The target is Small CPxCG-related zinc finger protein, from Bacillales.

Target sequence: MKWQAPISECPHCHSDKGYFIRSSASGHVNLTMNFDGSEIENDGVYDGLRETPHIYTYCINCEKRLFKAEEIGV

Starting binder: GLEVFYDIRPDPQLRGLVIETPLPPGADEREALRVMREALRFQRYLARRLAREGRPLSGEPVAFWDKKRNMVQIVQLLEPPAN

Structure prediction before any mutation:
């Protein structure tokens, strides 16, 4: 099932708080502005970022590596 | 340029979108606030992207300057489940 983990607790700390998925994003963002200084909403400014998803998920409680993110369909 | 780490936490008990943006060494309050504004813009973008994927966030994002870790952290909670 999408988002459903293959485990019900962290094998390291035994927490049942769940897991998180981590990504990194880096690069330059070119904001778009009206001449009056108000921001033009433009999600496309983020298209140039390099996003690198982590292969694994992590425990919310202890932050240790758990299982591969592919197991939850992401 | 922009450099962030972000976490997606689908578990409704401890949930949401967390952004962590490192600050340059020795960053002062002015720089931390500037980075915070940039991170909040990115937070809005990620929130809209998550909503399009059926993962809407709710509540207001909360921003912190974590001086110990020399970073800005922004947290926005996942919408509570219907039941």
């Amino acid at each position: 099932m999408k988002w459903q983990a293959p485990i019900s607790e962290c094998p390291h700390c035994h927490s049942d708080k769940g897991y998180f998925i981590r990504s990194s994003a880096s690069g330059h963002v070119n904001l778009t502005m009206n001449f009056d200084g108000s921001e033009i909403e433009n999600d496309g400014v983020y298209d140039g970022l390099r996003e690198t998803p982590h292969i694994y998920t992590y425990c919310i409680n202890c932050e240790k590596r758990l299982f591969k993110a592919e197991e939850i369909g992401v | 340029g922009l450099e962030v780490f972000y976490d997606i936490r689908p578990d409704p008990q401890l949930r949401g979108l967390v952004i962590e943006t490192p600050l340059p060494p020795g960053a002062d309050e002015r720089e931390a606030l500037r980075v915070m504004r940039e991170a909040l813009r990115f937070q809005r973008y990620l929130a809209r992207r998550l909503a399009r994927e059926g993962r809407p966030l709710s509540g207001e994002p909360v921003a912190f300057w974590d001086k110990k870790r020399n970073m800005v952290q922004i947290v926005q909670l996942l919408e509570p489940p219907a039941n």

All structures and binding effects here are computed predictions that would need testing at the bench.

The first mutant is Y6D. Binder Tyr6, on the first strand, makes a backbone hydrogen bond with target Ser23, rests against that residue, and hydrogen-bonds to target Glu51. The mutant ranks lower than the starting design, which stays the incumbent, meaning the best design so far and the parent of the next mutant. No reliable bound arrangement emerges. Aspartate probably covers less surface than the ring, and its charge may be unwelcome near Glu51.

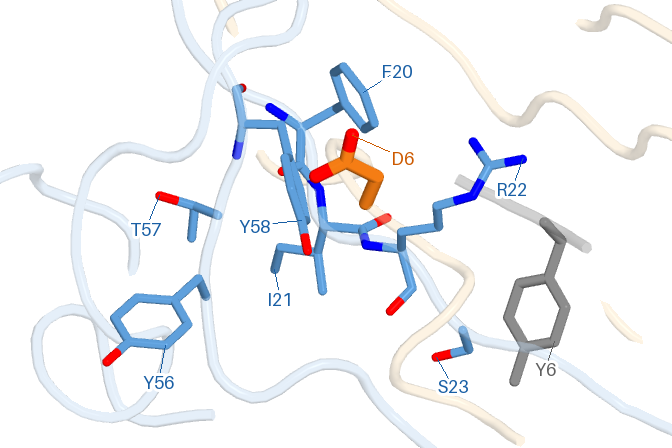
Y6D with the binders superimposed, showing the old side chain in gray, the new one in orange and target residues, including Arg22 and Ser23, in blue. The close-ups each come from a single predicted structure, whose polar contacts are dashed; the text counts only contacts that most of the models share.

Y6A with R48Q removes the same ring and also changes binder Arg48, a residue of the first helix that forms salt bridges with target Glu41 and Asp43. The pair is expected to hurt, and the binder's placement becomes uncertain. Alanine cannot make tyrosine's side-chain hydrogen bond and glutamine has no charge to offer the acids, so either loss could be responsible.

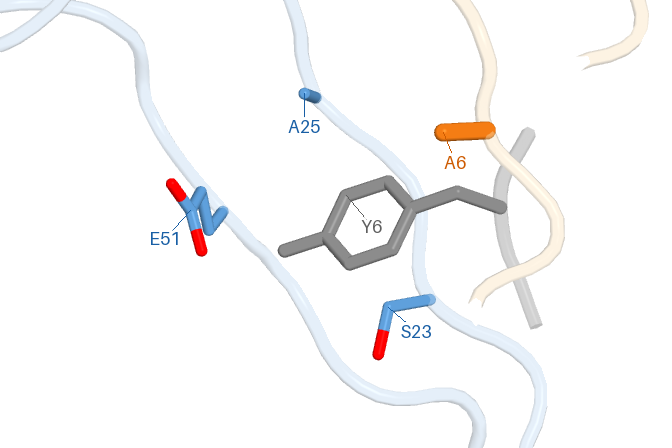
Y6A beside target Ser23, Ala25 and Glu51.

R41E reverses a charge on the helix, where binder Arg41 lies against target Leu31 and Glu39 and forms a salt bridge with the latter. This mutant is predicted to bind worse. It has no dependable pose to inspect, but repulsion between the new glutamate and target Glu39 is a reasonable guess.

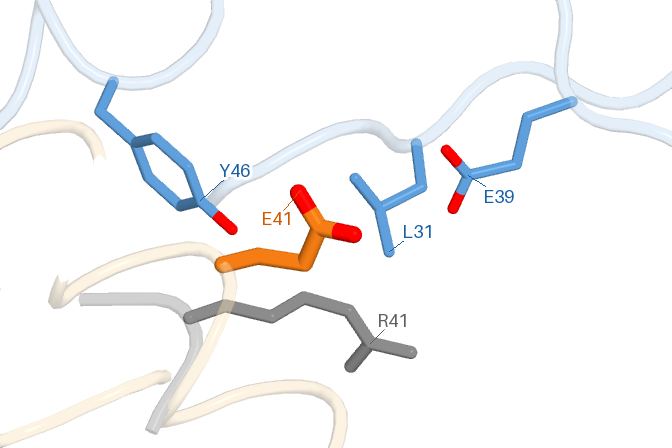
R41E with target Leu31, Glu39 and Tyr46.

R41N replaces that same arginine, and its pairing with target Glu39, with a short neutral amide. The ranking is essentially unchanged, so the incumbent stays. Binder Asn41 only grazes target Leu31, Glu39 and Tyr46. Evidently the salt bridge can go at little cost, which suggests that the trouble with glutamate is the negative charge it brings.

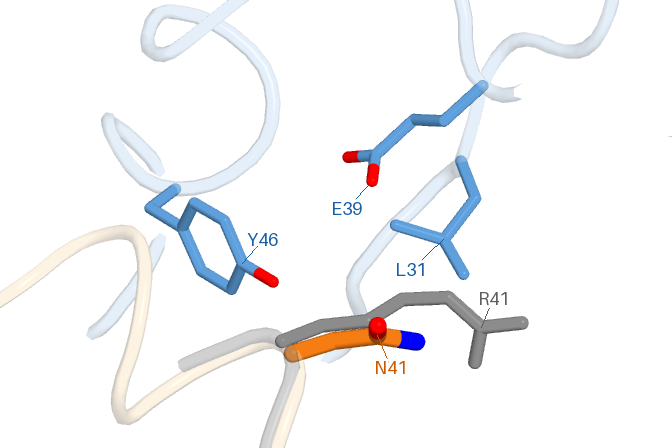
R41N near target Leu31, Glu39 and Tyr46.

Y45A trims binder Tyr45, one helical turn along, whose ring sits against target Asp43 and Tyr46. It ranks lower, and the complex is no longer modelled with confidence. A methyl group presumably leaves much of the space between the helix and those residues unfilled.

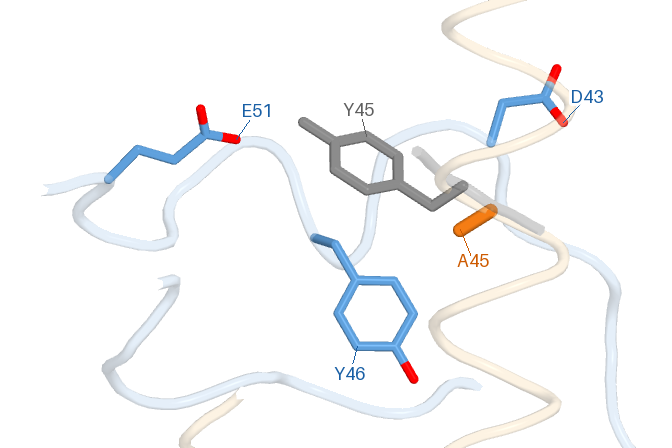
Y45A with target Asp43, Tyr46 and Glu51.

The next mutant combines P10Q and F42W. Binder Pro10, late in the first strand, contacts target Trp3 and Tyr19. Binder Phe42, on the helix, nestles against target Ala25, Tyr46 and Leu49, with a backbone hydrogen bond to Tyr46. Predicted binding is worse, with no clear docking position. Tryptophan may be too bulky for that patch, or losing proline may alter the strand; this pair alone cannot separate the two.

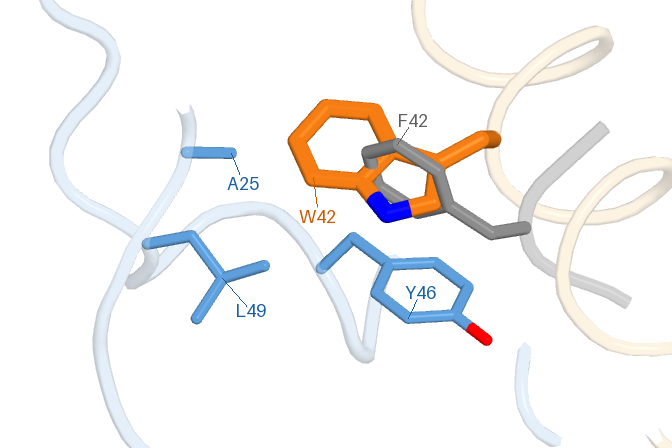
F42W among target Ala25, Tyr46 and Leu49.

L2S comes together with Y45A. Binder Leu2 pairs through its backbone with target Gly27 and touches target Val29, Tyr46 and Leu49, while binder Tyr45 covers target Asp43 and Tyr46. The combination is expected to hurt. Its new contacts cannot be assigned reliably, and since Y45A already ranks lower alone, the result says little about serine at position 2.

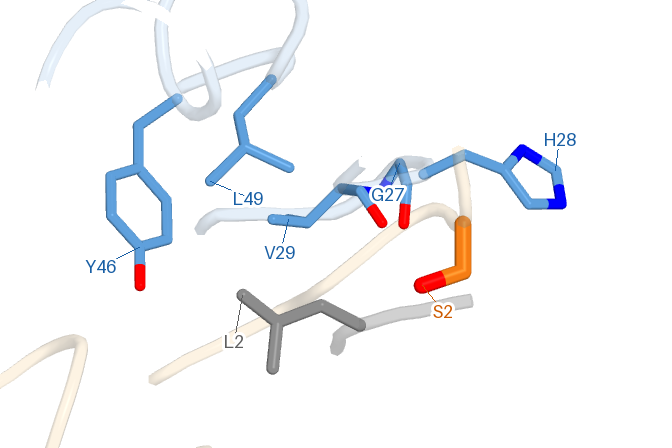
L2S with the binders superimposed, near target Gly27, Val29, Tyr46 and Leu49.

E3W and F42V change binder Glu3, which only brushes target Ala25 and Ser26, and binder Phe42, on the target patch of Ala25, Tyr46 and Leu49. This mutant ranks far lower and yields no trustworthy complex. Valine is short and branches close to the backbone, so it plausibly underfills the patch and suits the helix poorly, though the added tryptophan may contribute.

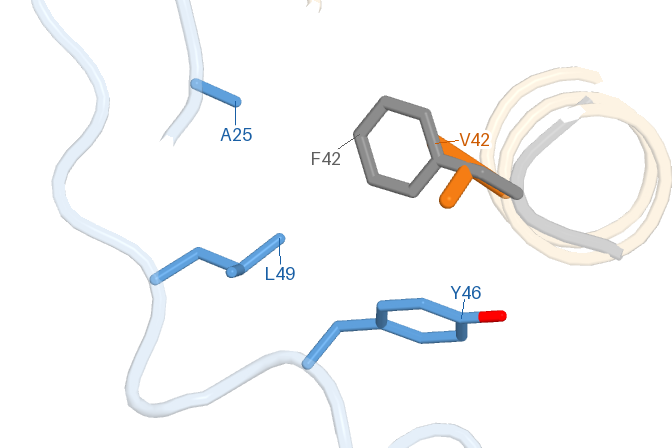
F42V with the binders superimposed, beside target Ala25, Tyr46 and Leu49.

F42M changes only the ring that meets target Ala25, Tyr46 and Leu49, putting a flexible hydrophobic chain in its place. It is predicted to bind worse. With the pose uncertain, the reason is an inference, but greasiness alone seems insufficient here, and the flat, rigid shape of phenylalanine may matter.

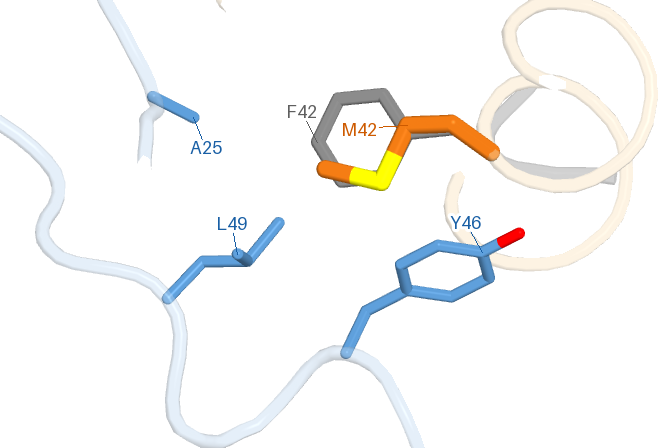
F42M with target Ala25, Tyr46 and Leu49.

In the mutant carrying L14P and R41D, the old binder residues are Leu14, in a loop with no lasting target contact, and Arg41, beside target Leu31 and Glu39. The mutant ranks lower, and its binding geometry is unresolved. Another acid near Glu39 fits the repulsion proposed for R41E, although proline could also distort the loop.

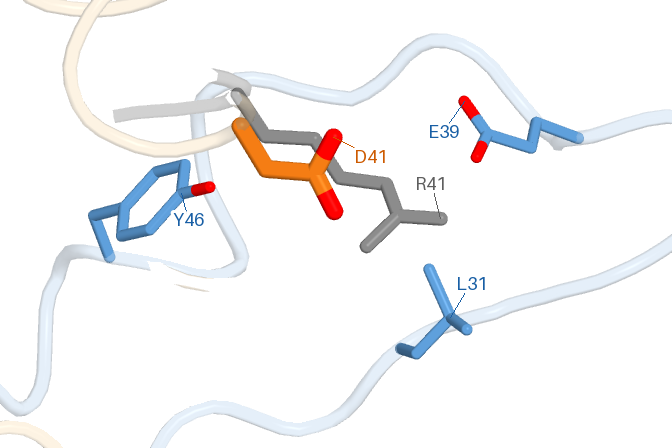
R41D near target Leu31, Glu39 and Tyr46.

G1Y adds a ring at the binder's N-terminus, where Gly1 makes only glancing contact with target Gly27 and His28. Predicted binding stays about the same, and the mutation is not kept. Binder Tyr1 does settle against both residues, but extra contact at a presumably mobile chain end seems to be worth little.

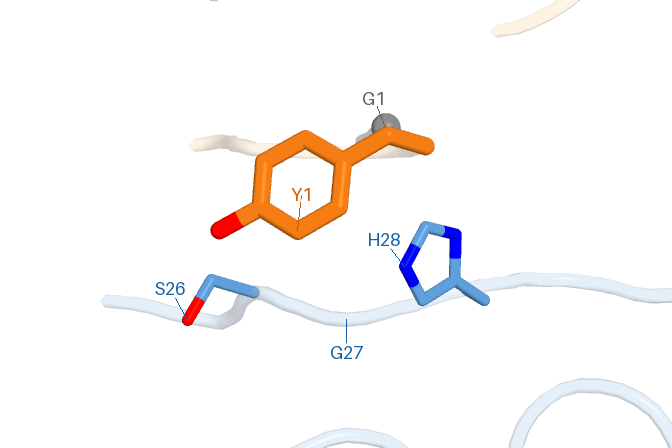
G1Y alongside target Ser26, Gly27 and His28.

P10Q on its own replaces the binder proline that rests on target Trp3 and Tyr19. It ranks higher and becomes the incumbent. Binder Gln10 lies against target Ile21 and makes a backbone hydrogen bond with it, a role previously held by binder Ile8. The strand pairing has slid by two residues, so binder Leu2 now pairs with target Val29. Binder Glu3 also gains contact with target His28, and binder Arg9 forms a salt bridge with target Glu63, though it comes close to the like charge of target Arg22.

Proline has no backbone NH to donate, so removing it probably lets the pairing extend along the strand. The result also points to F42W as the liability in the earlier double mutant.

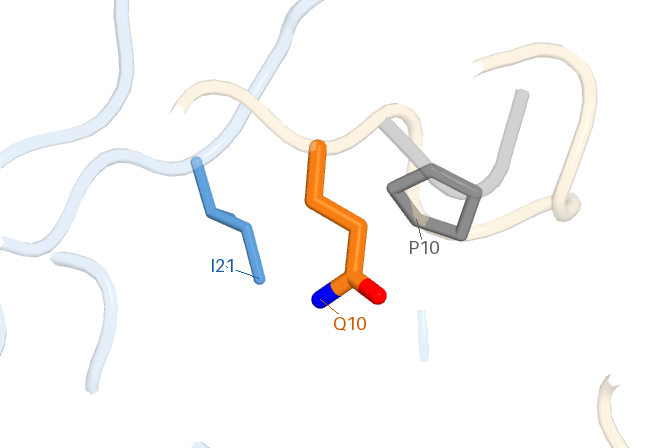
P10Q with the binders superimposed, next to target Ile21.

L2Y and F42H are made on this new background. Binder Leu2 both pairs with and leans on target Val29, and binder Phe42 still meets target Ala25, Tyr46 and Leu49. Together the mutations are expected to hurt badly, and no convincing bound model results. Histidine keeps a ring but is smaller and more polar, a likely mismatch for this patch. The tyrosine's share is unknown.

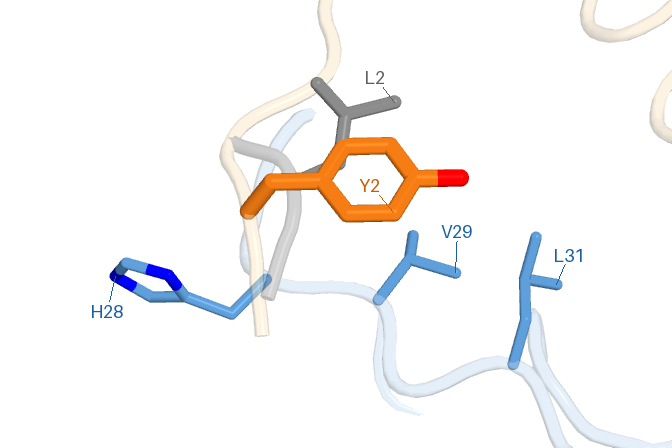
L2Y with target His28, Val29 and Leu31.

Q10E and P12L alter binder Gln10, paired with target Ile21, and binder Pro12, a loop residue now lying on target Trp3 and Tyr19. The mutant is predicted to bind better, so both mutations carry forward. Binder Glu10 keeps the backbone bond and packing with Ile21, while binder Leu12 contacts target Trp3 and Ile21. Leucine may cover that hydrophobic surface more fully, but neither mutation is tested alone, so the credit belongs to the pair.

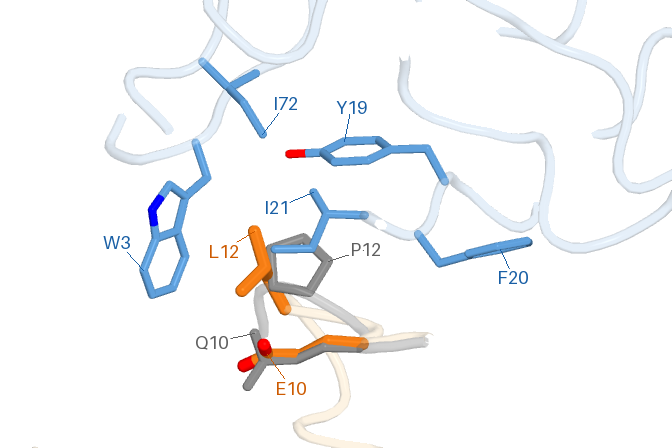
Q10E and P12L with target Trp3, Tyr19, Phe20, Ile21 and Ile72.

L2R and I8Q affect two binder strand residues that engage through their backbones, Leu2 with target Val29 and Ile8 with target Ser23. The result ranks far lower than the incumbent. Both backbone bonds survive, and binder Gln8 even adds a hydrogen bond and packing with Ser23. Elsewhere, binder Asp7 stops packing against target Arg22 and binder Leu12 loses target Ile21, while binder Arg9 is relieved of its closeness to Arg22. These mixed changes do not readily explain so large a drop.

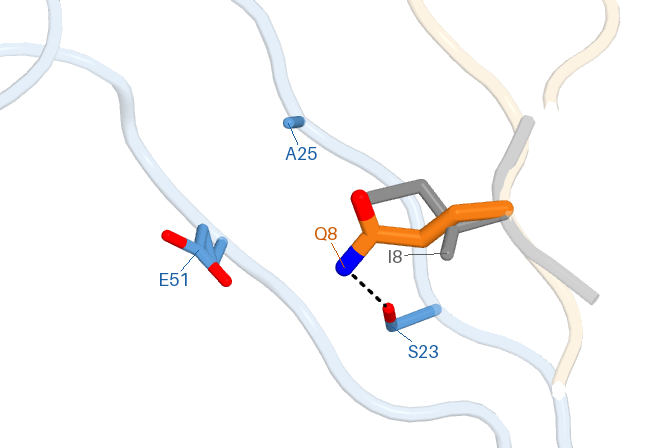
I8Q beside target Ser23, Ala25 and Glu51.

F42K puts a lysine where binder Phe42 meets target Ala25, Tyr46 and Leu49. Predicted binding is far worse, and the binder cannot be placed with any certainty. The likely cost is twofold: the ring's packing is gone, and a charged group would have to shed water to occupy a largely nonpolar site.

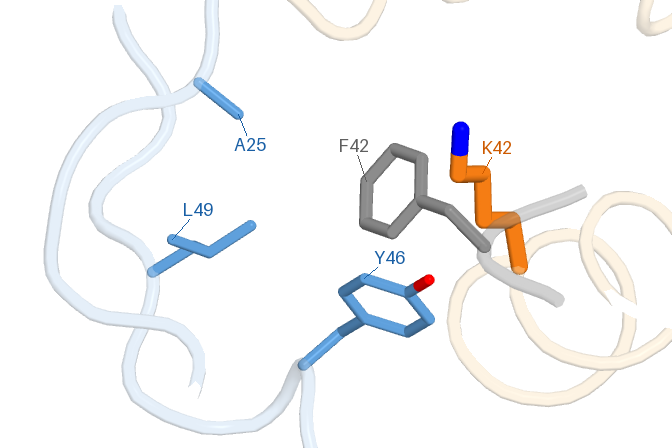
F42K among target Ala25, Tyr46 and Leu49.

I8L with F42Q changes binder Ile8, backbone-paired with target Ser23, along with the same phenylalanine on the target's nonpolar patch. This too is expected to hurt a great deal, leaving no reliable pose. A polar amide replacing the ring fits the pattern at position 42, although the subtler change to leucine cannot be cleared.

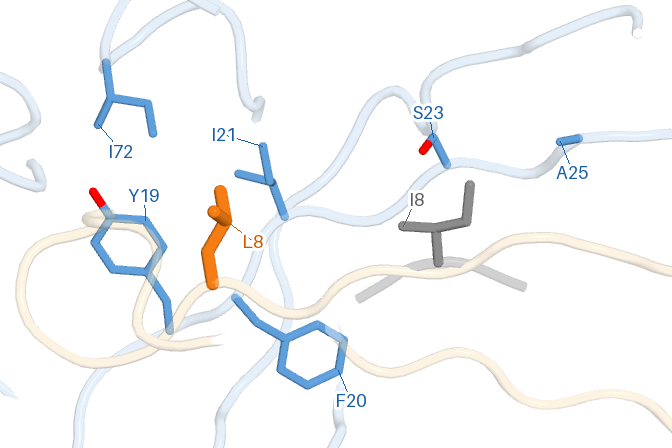
I8L with the binders superimposed, near target Phe20, Ile21, Ser23 and Ala25.

D11F replaces binder Asp11, at the end of the first strand, which touches target Ile60. The mutant ranks higher and takes over as the incumbent. Binder Phe11 keeps that contact and also reaches target Phe20. An aromatic ring probably suits these hydrophobic neighbors better than a carboxylate, which prefers to stay hydrated.

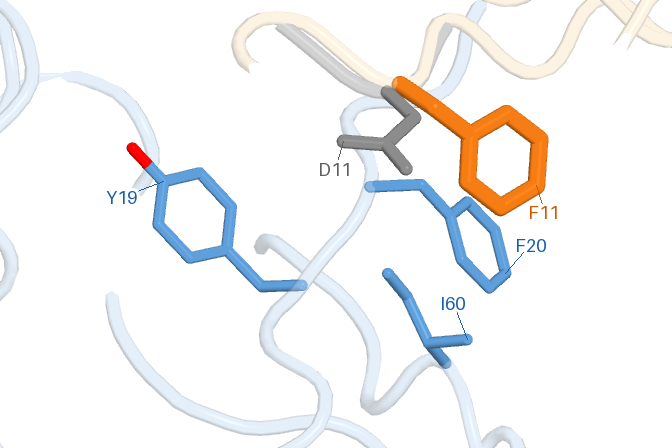
D11F with target Tyr19, Phe20 and Ile60.

That mutant is the best design overall and is predicted to bind far better than the start, with a confidently modelled interface. Its net mutations are P10E (by way of glutamine), D11F and P12L.

Final binder: GLEVFYDIREFLQLRGLVIETPLPPGADEREALRVMREALRFQRYLARRLAREGRPLSGEPVAFWDKKRNMVQIVQLLEPPAN

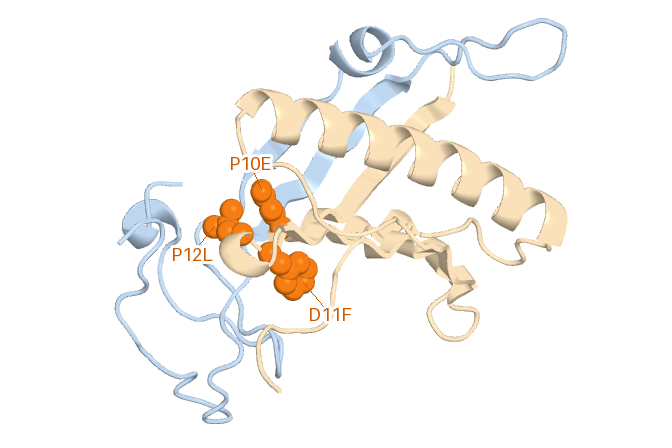
The whole final complex, with the target in pale blue, the binder in pale orange and the side chains that differ from the start as orange spheres.

For this target, the predictions favor a long paired strand, with binder positions 2, 4, 6, 8 and 10 making backbone hydrogen bonds to target Val29, Gly27, Ala25, Ser23 and Ile21 respectively. Position 10 seems to need a backbone free to pair, which glutamine and glutamate both provide and proline does not. Just beyond it, hydrophobic side chains are favored: phenylalanine at 11 against target Phe20 and Ile60, and leucine at 12, tested only alongside binder Glu10, against target Trp3 and Ile21. Binder Leu2 and Ile8 are safest left alone, though that evidence comes from double mutants. Tyrosine is preferred to aspartate at 6, at least in the original strand alignment.

On the helix, the predictions favor keeping binder Phe42 against target Ala25, Tyr46 and Leu49. Every mutant that replaces it ranks lower, including those with methionine or lysine as the only change. Binder Tyr45 appears to supply useful bulk against target Asp43 and Tyr46. Around these rings, binder arginines 41, 48, 49 and 52 meet the target's acidic Glu39, Glu41, Asp43 and Glu51, although neutral asparagine serves about as well at binder position 41. The main things to avoid are an acid facing target Glu39, cutting position 45 down to alanine, and giving up the phenylalanine at 42, especially for a charged or polar side chain.